Substitutions at the interface between an antibody Fv and a helix-turn-helix protein

The target is a helix-turn-helix protein from Cyanobacteriota, or possibly one domain of it. Its binding site comprises a short loop and the helices around it, where a hydrophobic patch lies beside a cluster of arginines. All structures and binding outcomes here are computed, and none has been measured experimentally.

Target sequence: MGRAGKALKQVLENYDISQNKLAVALGVRRSVVYRWYHELTDPTAETVAEIATALKSINPEAAAEFIRLYVGDFL

Starting antibody Fv: VH: QVQLVQSGAEVKKPGASVKVSCKASGYTFTDYAMEWVRQAPRQGLEWMGEIYSKFGTARLNQKFKDRVTMTRDTSTSTVYMELSSLRSEDTAVYYCARYDSGDGLDYWGQGTLVTVSS VL: DIVMTQTPLSLSVTPGQPASISCRSSQSVDLSPDMTELYWYLHKPGQPPQLLIYEASKRASGVPDRFSGSGSGTDFTLKISRVEAEDVGVYYCMQPMYEHITFGGGTKVEIK

Backbone model:
Amino acid sequence: MGRAGKALKQVLENYDISQNKLAVALGVRRSVVYRWYHELTDPTAETVAEIATALKSINPEAAAEFIRLYVGDFL
Amino acid sequence: QVQLVQSGAEVKKPGASVKVSCKASGYTFTDYAMEWVRQAPRQGLEWMGEIYSKFGTARLNQKFKDRVTMTRDTSTSTVYMELSSLRSEDTAVYYCARYDSGDGLDYWGQGTLVTVSS
Amino acid sequence: DIVMTQTPLSLSVTPGQPASISCRSSQSVDLSPDMTELYWYLHKPGQPPQLLIYEASKRASGVPDRFSGSGSGTDFTLKISRVEAEDVGVYYCMQPMYEHITFGGGTKVEIK
């Protein structure tokens, strides 16, 4: 159970971004995003930055919300 | 209609390089990855690597790591696979195939025969 | 790399008779209980490979219902209920779940 995976799932659902579209933007196979989405594994901290960058290329508001959900409570 | 059209057959000497092209049409090129798969005579299918069209990120089979380069040109919707330091065992038909996570490798190019002979 | 082992290496089948092909992976290809990343392809002479089965058991568009896939985890089976002349070729299982996409070694199906 991981904070980054939870944030990612909410953002993909709220902004109607498919797992495949994110995977292509990241340069990873869909199974990698699937595991995060279904909370089977959690992204590492370095991977979180890569996810945010990929989301920004798709929808900057989705990227901002991802970061807010991931660490916004600590600000 | 989705279509993948590859460059023509090539004959090469050992030690040379070959660059095979795969031109895509009928879909949004930047929304998919492209895979490269080869088949040597009397052998099975062997995955060589993939390229993600949006940013050009490539992931390569470790077997080929120092000999394969994959690139793409979004303006022509074309991917390229270059194999260097050719050996006779690189004689094969080389395929490009589109990866769709729901359907796997759903559309394939016609194949490009590369013959490496001394 | 995940090794995909197919048996048998070849089949010679009387037309109209069933055929069964096994694929075993060295590690599970289940992403979850509801998602299995196991695919079957047919490579006919003179054509590129074509998708038959996706997600272990789902037939691709246009594939006749005499083809069926089953299995989970590491053990998978492709069945052809009645082999026809057009089914001749080499069958491959494939997994795209791990970093390297890997294919089985192939099973050649011929008509007796």

Residues are numbered sequentially along each chain, without an antibody numbering scheme. In the starting design, heavy-chain CDR-H2 covers the patch around target Val24 to Val28, chiefly through Tyr52 and Phe55. Target Arg29 forms a salt bridge with heavy-chain Glu50 and hydrogen bonds with the CDR-L3 backbone, while CDR-L1 lies along the target helix from Arg30 to Arg35. Each mutant is made from and compared with the reference, the best design so far, which is initially the starting Fv.

Heavy-chain T57S with light-chain L31D/M97L lowers predicted affinity. In the reference, heavy-chain Thr57 rests on target Gly27, light-chain Leu31 lies against target Ser31, Tyr34 and Arg35, and the light-chain Met97 backbone hydrogen-bonds to that serine and arginine. Aspartate may be a poor replacement for leucine's nonpolar surface, but the mutant cannot be placed reliably on the target, and no single substitution can be blamed.

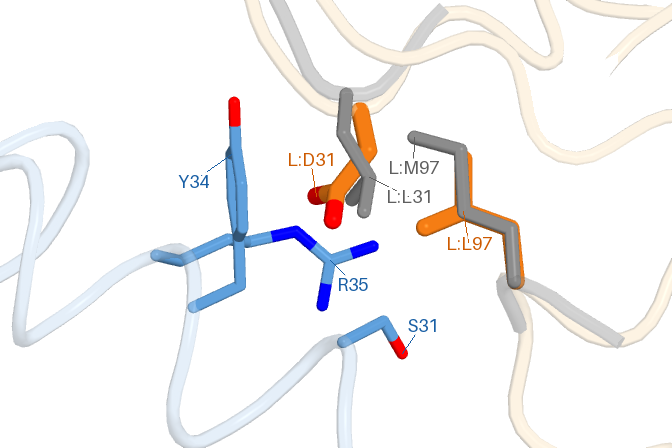
Light-chain L31D/M97L is overlaid on the reference pose near target Ser31, Tyr34 and Arg35, with old side chains gray, new ones orange and target residues blue. In every panel, a dashed line is a polar contact in that particular model; the text goes by what most predictions agree on, which may be fewer bonds.

With heavy-chain Y99S and light-chain E99F/I101F, predicted affinity is about the same. The serine gives up tyrosine's contact with target Arg29, whereas both light-chain positions keep theirs, 99 through its backbone and 101 through packing. In CDR-H3, heavy-chain Ser101 gains a backbone hydrogen bond to target Asn20 and heavy-chain Asp103 a salt bridge to target Arg30, perhaps offsetting the loss.

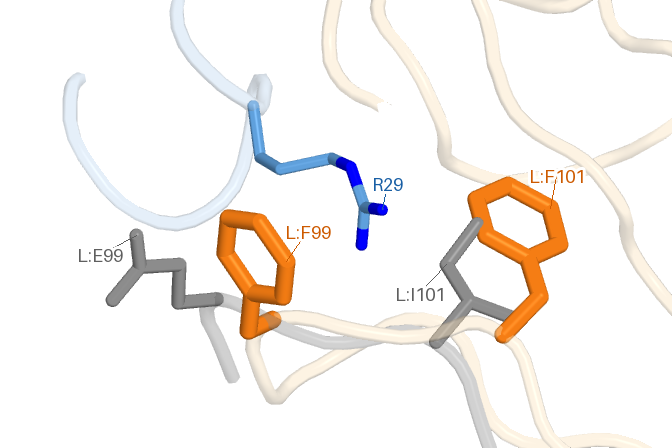
Light-chain E99F/I101F is shown beside target Arg29.

Heavy-chain Y32N leaves predicted affinity essentially unchanged. This CDR-H1 residue only grazes the target, at Val24 as tyrosine and at Gly27 as asparagine, so the ring appears to contribute little.

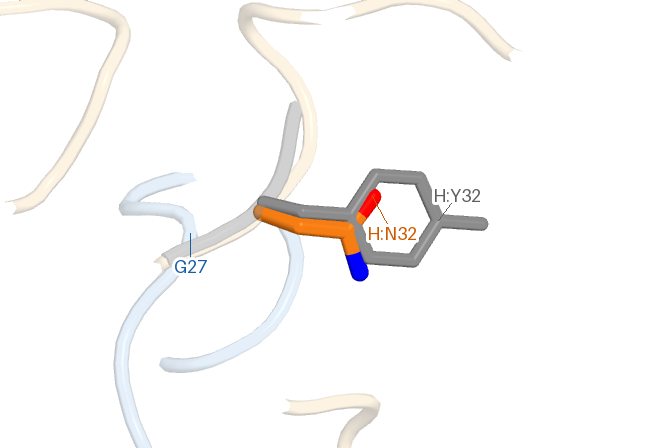
Heavy-chain Y32N is shown near target Gly27, with the reference overlaid on the mutant pose.

Next door, heavy-chain A33D gives lower predicted affinity. Alanine makes only glancing contact with target Val24, and the mutant has no dependable pose. One possibility is that a charged carboxylate is costly to accommodate in space that suits a methyl group.

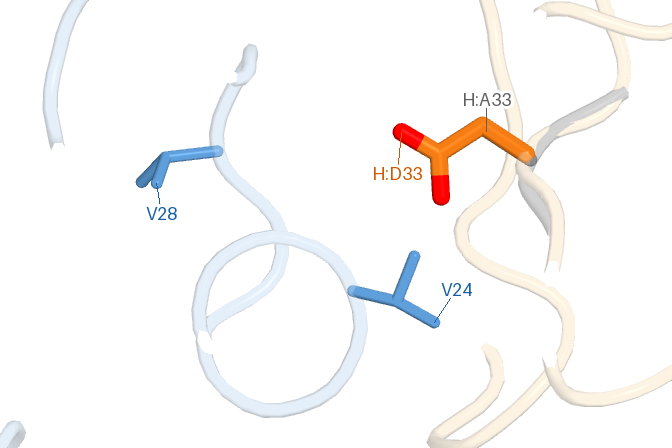
Heavy-chain A33D is overlaid on the reference pose near target Val24 and Val28.

For heavy-chain D31H with light-chain K58N/Y98S, predicted affinity is higher, and this mutant becomes the reference. Heavy-chain Asp31 merely brushes target Asn20, Lys21 and Val24, whereas histidine settles against Val24, plausibly because a ring suits valine better than a carboxylate does. Light-chain position 58 has no stable target contact in either form, and light-chain Ser98 preserves the backbone hydrogen bond to target Arg29. Heavy-chain Glu50, Phe55 and Ser101 also gain contacts with target Arg29, Leu26 and Arg30, respectively. The credit belongs to the substitutions as a set.

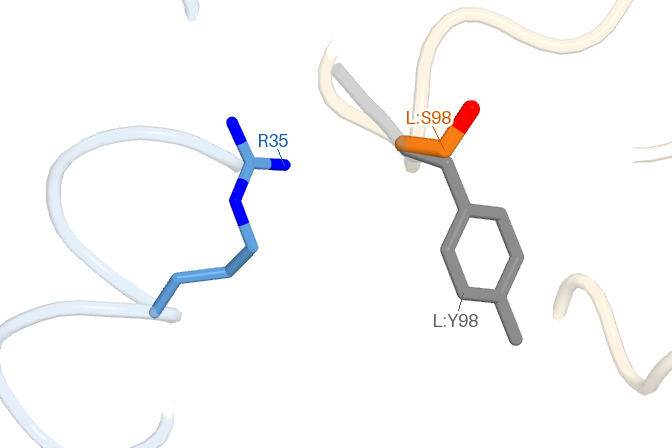
Light-chain Y98S is shown near target Arg35, with the earlier binder overlaid on the mutant pose.

Combining heavy-chain Y52K with light-chain S98Q/I101L makes predicted affinity much lower. All three positions meet the target loop in the reference: heavy-chain Tyr52 lies on Val28, while light-chain Ser98 and Ile101 engage Arg29. Altering them together may unsettle the fit around the loop, although the modelled complex is too uncertain to show how.

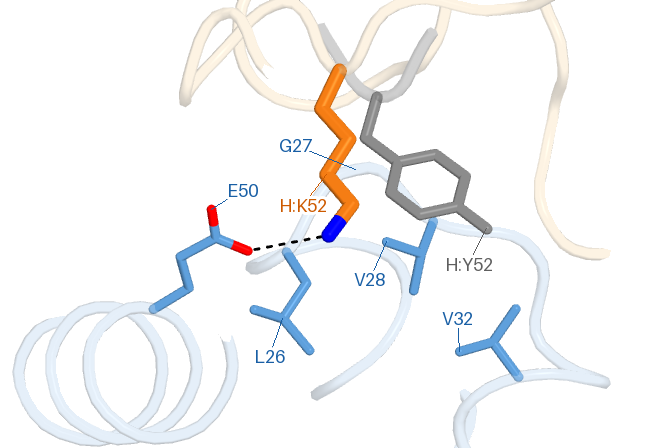
Heavy-chain Y52K is shown with target Leu26, Gly27, Val28, Val32 and Glu50.

Heavy-chain A33G has little effect on predicted affinity. The backbone hydrogen bond from this position to target Gly27 fades to a marginal contact, and heavy-chain His31 leaves target Val24. Light-chain Leu31 loses a backbone hydrogen bond to target Tyr34, while heavy-chain Ser101 exchanges its bond to target Arg30 for one to Asn20. The contacts do not explain why these losses cost so little.

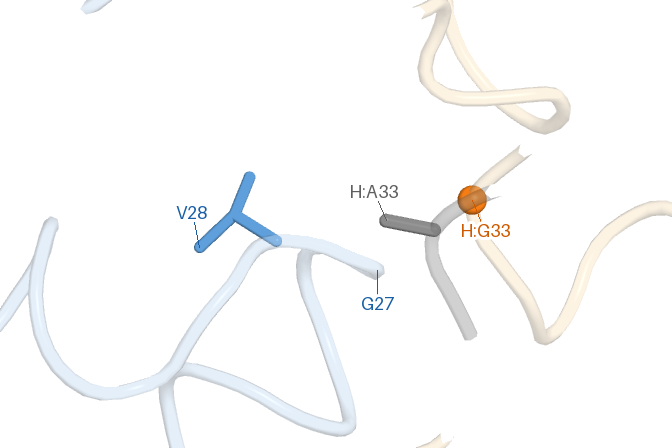
Heavy-chain A33G is shown beside target Gly27 and Val28.

When heavy-chain A33G/G102T is joined by light-chain I101L, predicted affinity again stays level. Contacts with target Gly27, Val24 and Tyr34 loosen as before, and heavy-chain Ser101 now bonds to target Arg30 through its own backbone. Heavy-chain Thr102 skims that arginine just as glycine does, and the light-chain leucine retains isoleucine's packing against target Arg29, as might be expected of an isomer.

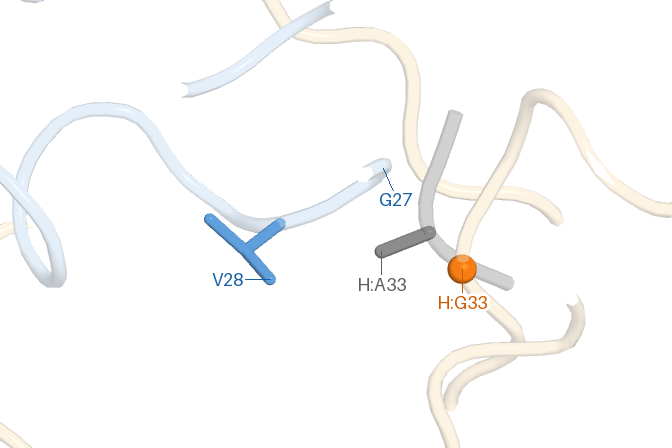
Heavy-chain A33G in the combined mutant is shown with target Gly27 and Val28.

Heavy-chain Y99M/L105E with light-chain E99D results in lower predicted affinity. The methionine does not maintain tyrosine's contact with target Arg29, and light-chain position 99 trades its backbone bond to that arginine for a salt bridge to target Arg35. Among other losses, light-chain Glu37 no longer pairs with target Arg30. Heavy-chain position 105 has no lasting target contact either way, so any effect of its new charge is probably indirect.

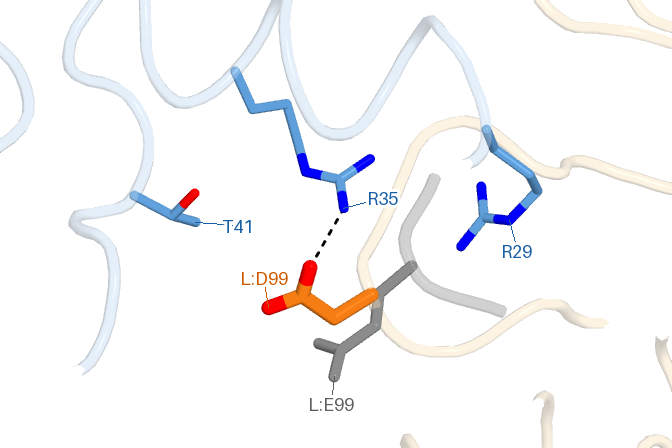
Light-chain E99D is shown with target Arg29, Arg35 and Thr41.

On its own, heavy-chain Y52K lowers predicted affinity. Lysine keeps the contact with target Val28 and adds a salt bridge to target Glu50, and heavy-chain Ser101 gains a hydrogen bond to target Asn20. However, target Arg29 loses its packing against heavy-chain Glu50 and now lies near the like charge of heavy-chain Arg59. Poorer surroundings for this arginine may outweigh the new ion pair.

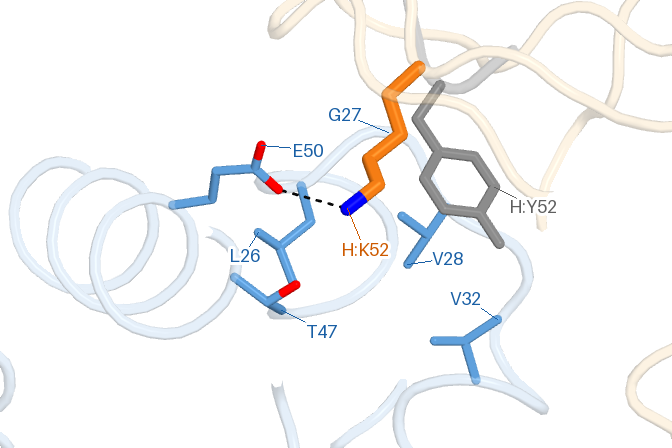
Heavy-chain Y52K is shown with target Leu26, Gly27, Val28, Val32, Thr47 and Glu50.

With heavy-chain Y52K/Y99S/G102T, predicted affinity is much higher, and all three substitutions pass into the reference. Lys52 again lays its aliphatic stem against target Val28 and pairs its amine with target Glu50. In CDR-H3, Ser99 only grazes target Arg29, where tyrosine makes full contact, and Thr102 lightly touches target Asn20 and Arg30. Heavy-chain Ser101 now hydrogen-bonds to Asn20 and makes a backbone-to-backbone bond with Arg30, while light-chain Leu31 gains contact with target Arg35. Heavy-chain Glu50 loses its packing with target Arg29, and light-chain Glu37 its salt bridge to target Arg30.

Lysine alone is unfavorable, and Y99S and G102T have each appeared in neutral mutants, so the substitutions seem to cooperate. Removing the bulky CDR-H3 tyrosine may let that loop settle in a way that makes the lysine's salt bridge worthwhile.

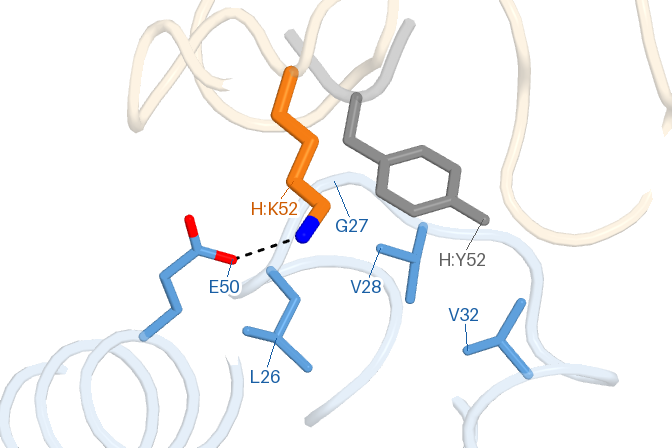
Heavy-chain Y52K in the triple mutant is shown with target Leu26, Gly27, Val28, Val32 and Glu50.

In this background, heavy-chain A33G makes predicted affinity much lower. Both alanine and glycine scarcely reach target Gly27, and the changes appear elsewhere. Heavy-chain Ser101 loses its bonds to target Asn20 and Arg30, heavy-chain Asp103 takes over that arginine, and light-chain Leu31 parts from target Arg35. Glycine may permit a less favorable CDR-H3 arrangement here, although its earlier neutrality shows that the cost depends on context.

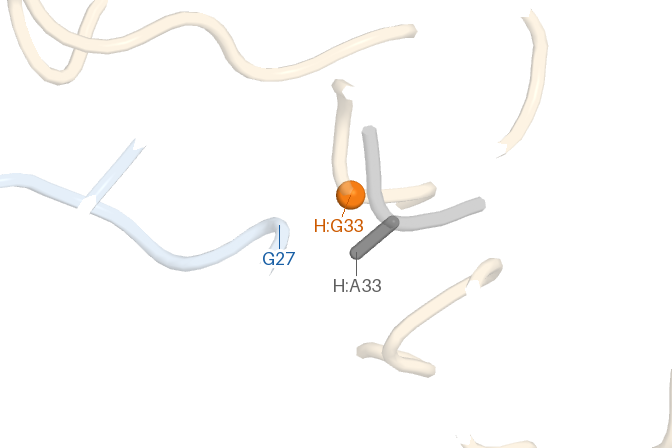
Heavy-chain A33G is shown next to target Gly27.

Heavy-chain F55H sharply lowers predicted affinity. The phenylalanine in CDR-H2 sits against target Leu26, Glu50 and Thr53, while the histidine mutant yields no trustworthy pose. A smaller, more polar ring probably covers the leucine and the nonpolar parts of its neighbors less well.

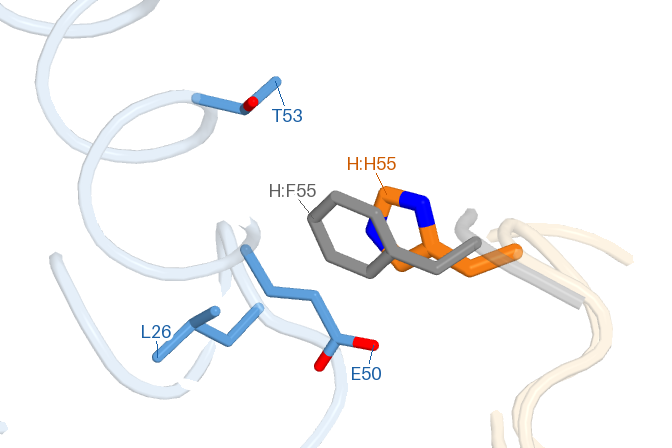
Heavy-chain F55H is shown with target Leu26, Glu50 and Thr53.

Light-chain P96T gives higher predicted affinity and is carried into the reference. Proline and threonine both lie against target Arg29, so the contacts offer no clear explanation. Threonine adds a hydroxyl and releases proline's backbone constraint, either of which might help CDR-L3 fit around the arginine.

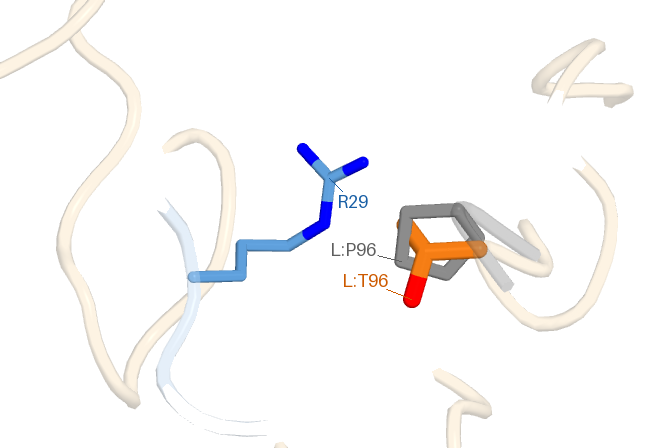
Light-chain P96T is shown beside target Arg29.

For heavy-chain A33G with light-chain E99F/I101L, predicted affinity hardly moves. The glycine gains a backbone hydrogen bond to target Gly27, while light-chain Glu37 loses its packing against target Ser31. Before and after, light-chain position 99 lacks a stable target contact and position 101 only brushes target Arg29, which may explain their tolerance.

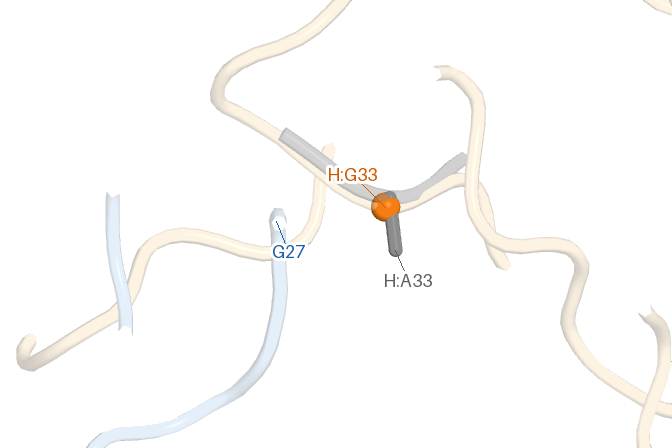
Heavy-chain A33G in this combination is shown near target Gly27.

Heavy-chain Y32T/T57H with light-chain M35W leads to much lower predicted affinity. Each position keeps its target partners: heavy-chain 32 grazes Gly27, heavy-chain 57 hydrogen-bonds to Glu50, and light-chain 35 lies against Arg30, Ser31 and Tyr34. Elsewhere, however, heavy-chain Lys52 loses its salt bridge, heavy-chain Ser101 exchanges its backbone-to-backbone bond for another link to target Arg30, and light-chain Ser32 leaves target Tyr34. The bulkier histidine or tryptophan may displace these neighbors, at a cost that new CDR-H3 packing against target Arg29 does not repay.

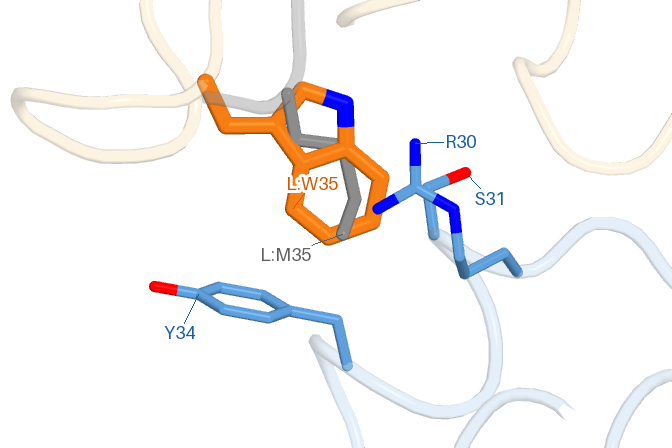
Light-chain M35W is shown with target Arg30, Ser31 and Tyr34.

After light-chain S32A, predicted affinity is about the same. Alanine rests against target Tyr34 as serine does, suggesting that the hydroxyl at this CDR-L1 position is dispensable.

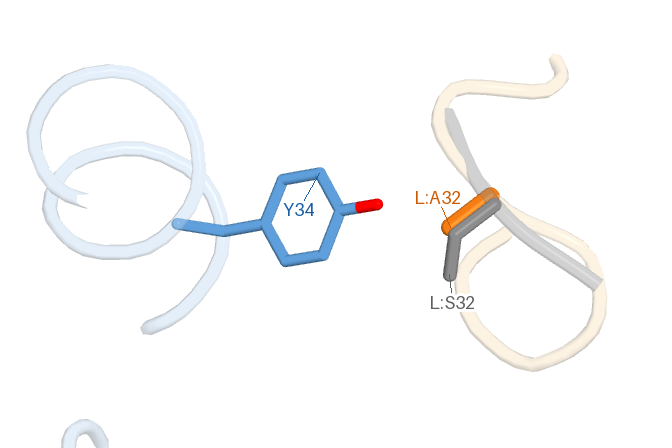
Light-chain S32A is shown beside target Tyr34.

Light-chain E99F makes no appreciable difference to predicted affinity. Neither residue holds a persistent target contact in this background, which probably explains why such different side chains are interchangeable.

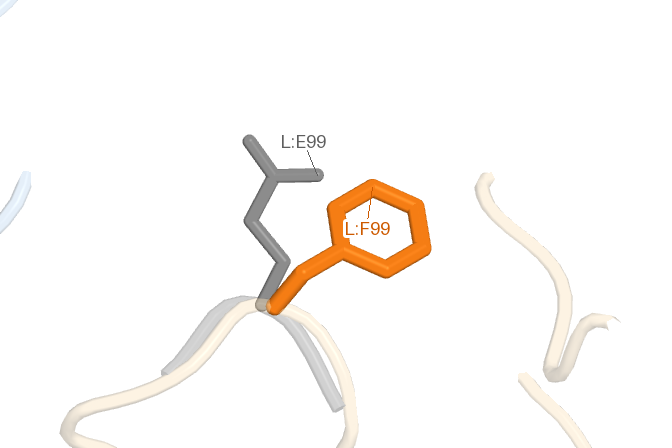
Light-chain E99F is shown with no target residue close enough to draw.

The best design overall carries heavy-chain D31H/Y52K/Y99S/G102T and light-chain K58N/P96T/Y98S. Its predicted affinity is much higher than that of the starting Fv, and its interface is modelled with confidence.

Final antibody Fv: VH: QVQLVQSGAEVKKPGASVKVSCKASGYTFTHYAMEWVRQAPRQGLEWMGEIKSKFGTARLNQKFKDRVTMTRDTSTSTVYMELSSLRSEDTAVYYCARSDSTDGLDYWGQGTLVTVSS VL: DIVMTQTPLSLSVTPGQPASISCRSSQSVDLSPDMTELYWYLHKPGQPPQLLIYEASNRASGVPDRFSGSGSGTDFTLKISRVEAEDVGVYYCMQTMSEHITFGGGTKVEIK

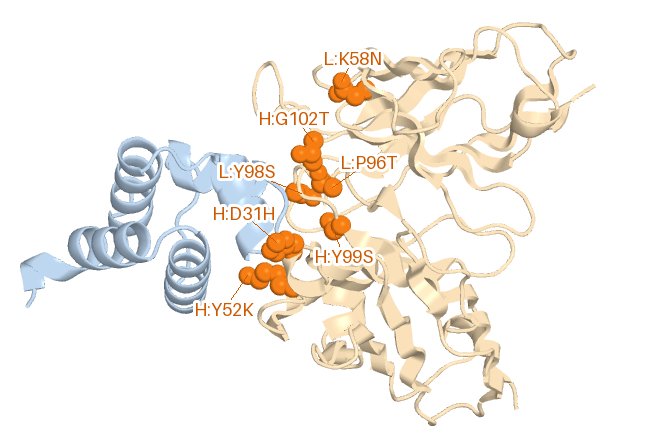
The whole final complex is shown with the target pale blue, the binder pale orange and the side chains that differ from the start as orange spheres.

The predictions favor a binder that covers the target's hydrophobic patch and surrounds its arginines with acidic and small polar groups. On the patch, heavy-chain His31 meets target Val24, and heavy-chain Phe55 supplies a nonpolar ring for target Leu26 and Thr53. Target Glu50 takes a hydrogen bond from heavy-chain Thr57 and a salt bridge from heavy-chain Lys52, although the lysine is favored only alongside heavy-chain Ser99 and Thr102.

Target Arg29 is held by the carboxylates of heavy-chain Glu35 and Glu50, a hydrogen bond from heavy-chain Ser99 and packing from light-chain Thr96, despite the nearby charge of heavy-chain Arg59. Light-chain Glu55 and Glu37 pair with target Arg30 and Arg35, respectively, though none of these glutamates is tested by substitution. Heavy-chain Ser101 links target Asn20 to the Arg30 backbone, and the aliphatic light-chain Leu31 and Met35 cover the helix around target Tyr34.

The predictions disfavor histidine at heavy-chain 55 and aspartate at heavy-chain 33, where alanine is also safer than glycine. With less certainty, since the evidence comes from combined substitutions, they argue against aspartate at light-chain 31 and added bulk at light-chain 35 or heavy-chain 57. They also caution against adding a salt bridge at the expense of the existing fit around target Arg29 and Arg30.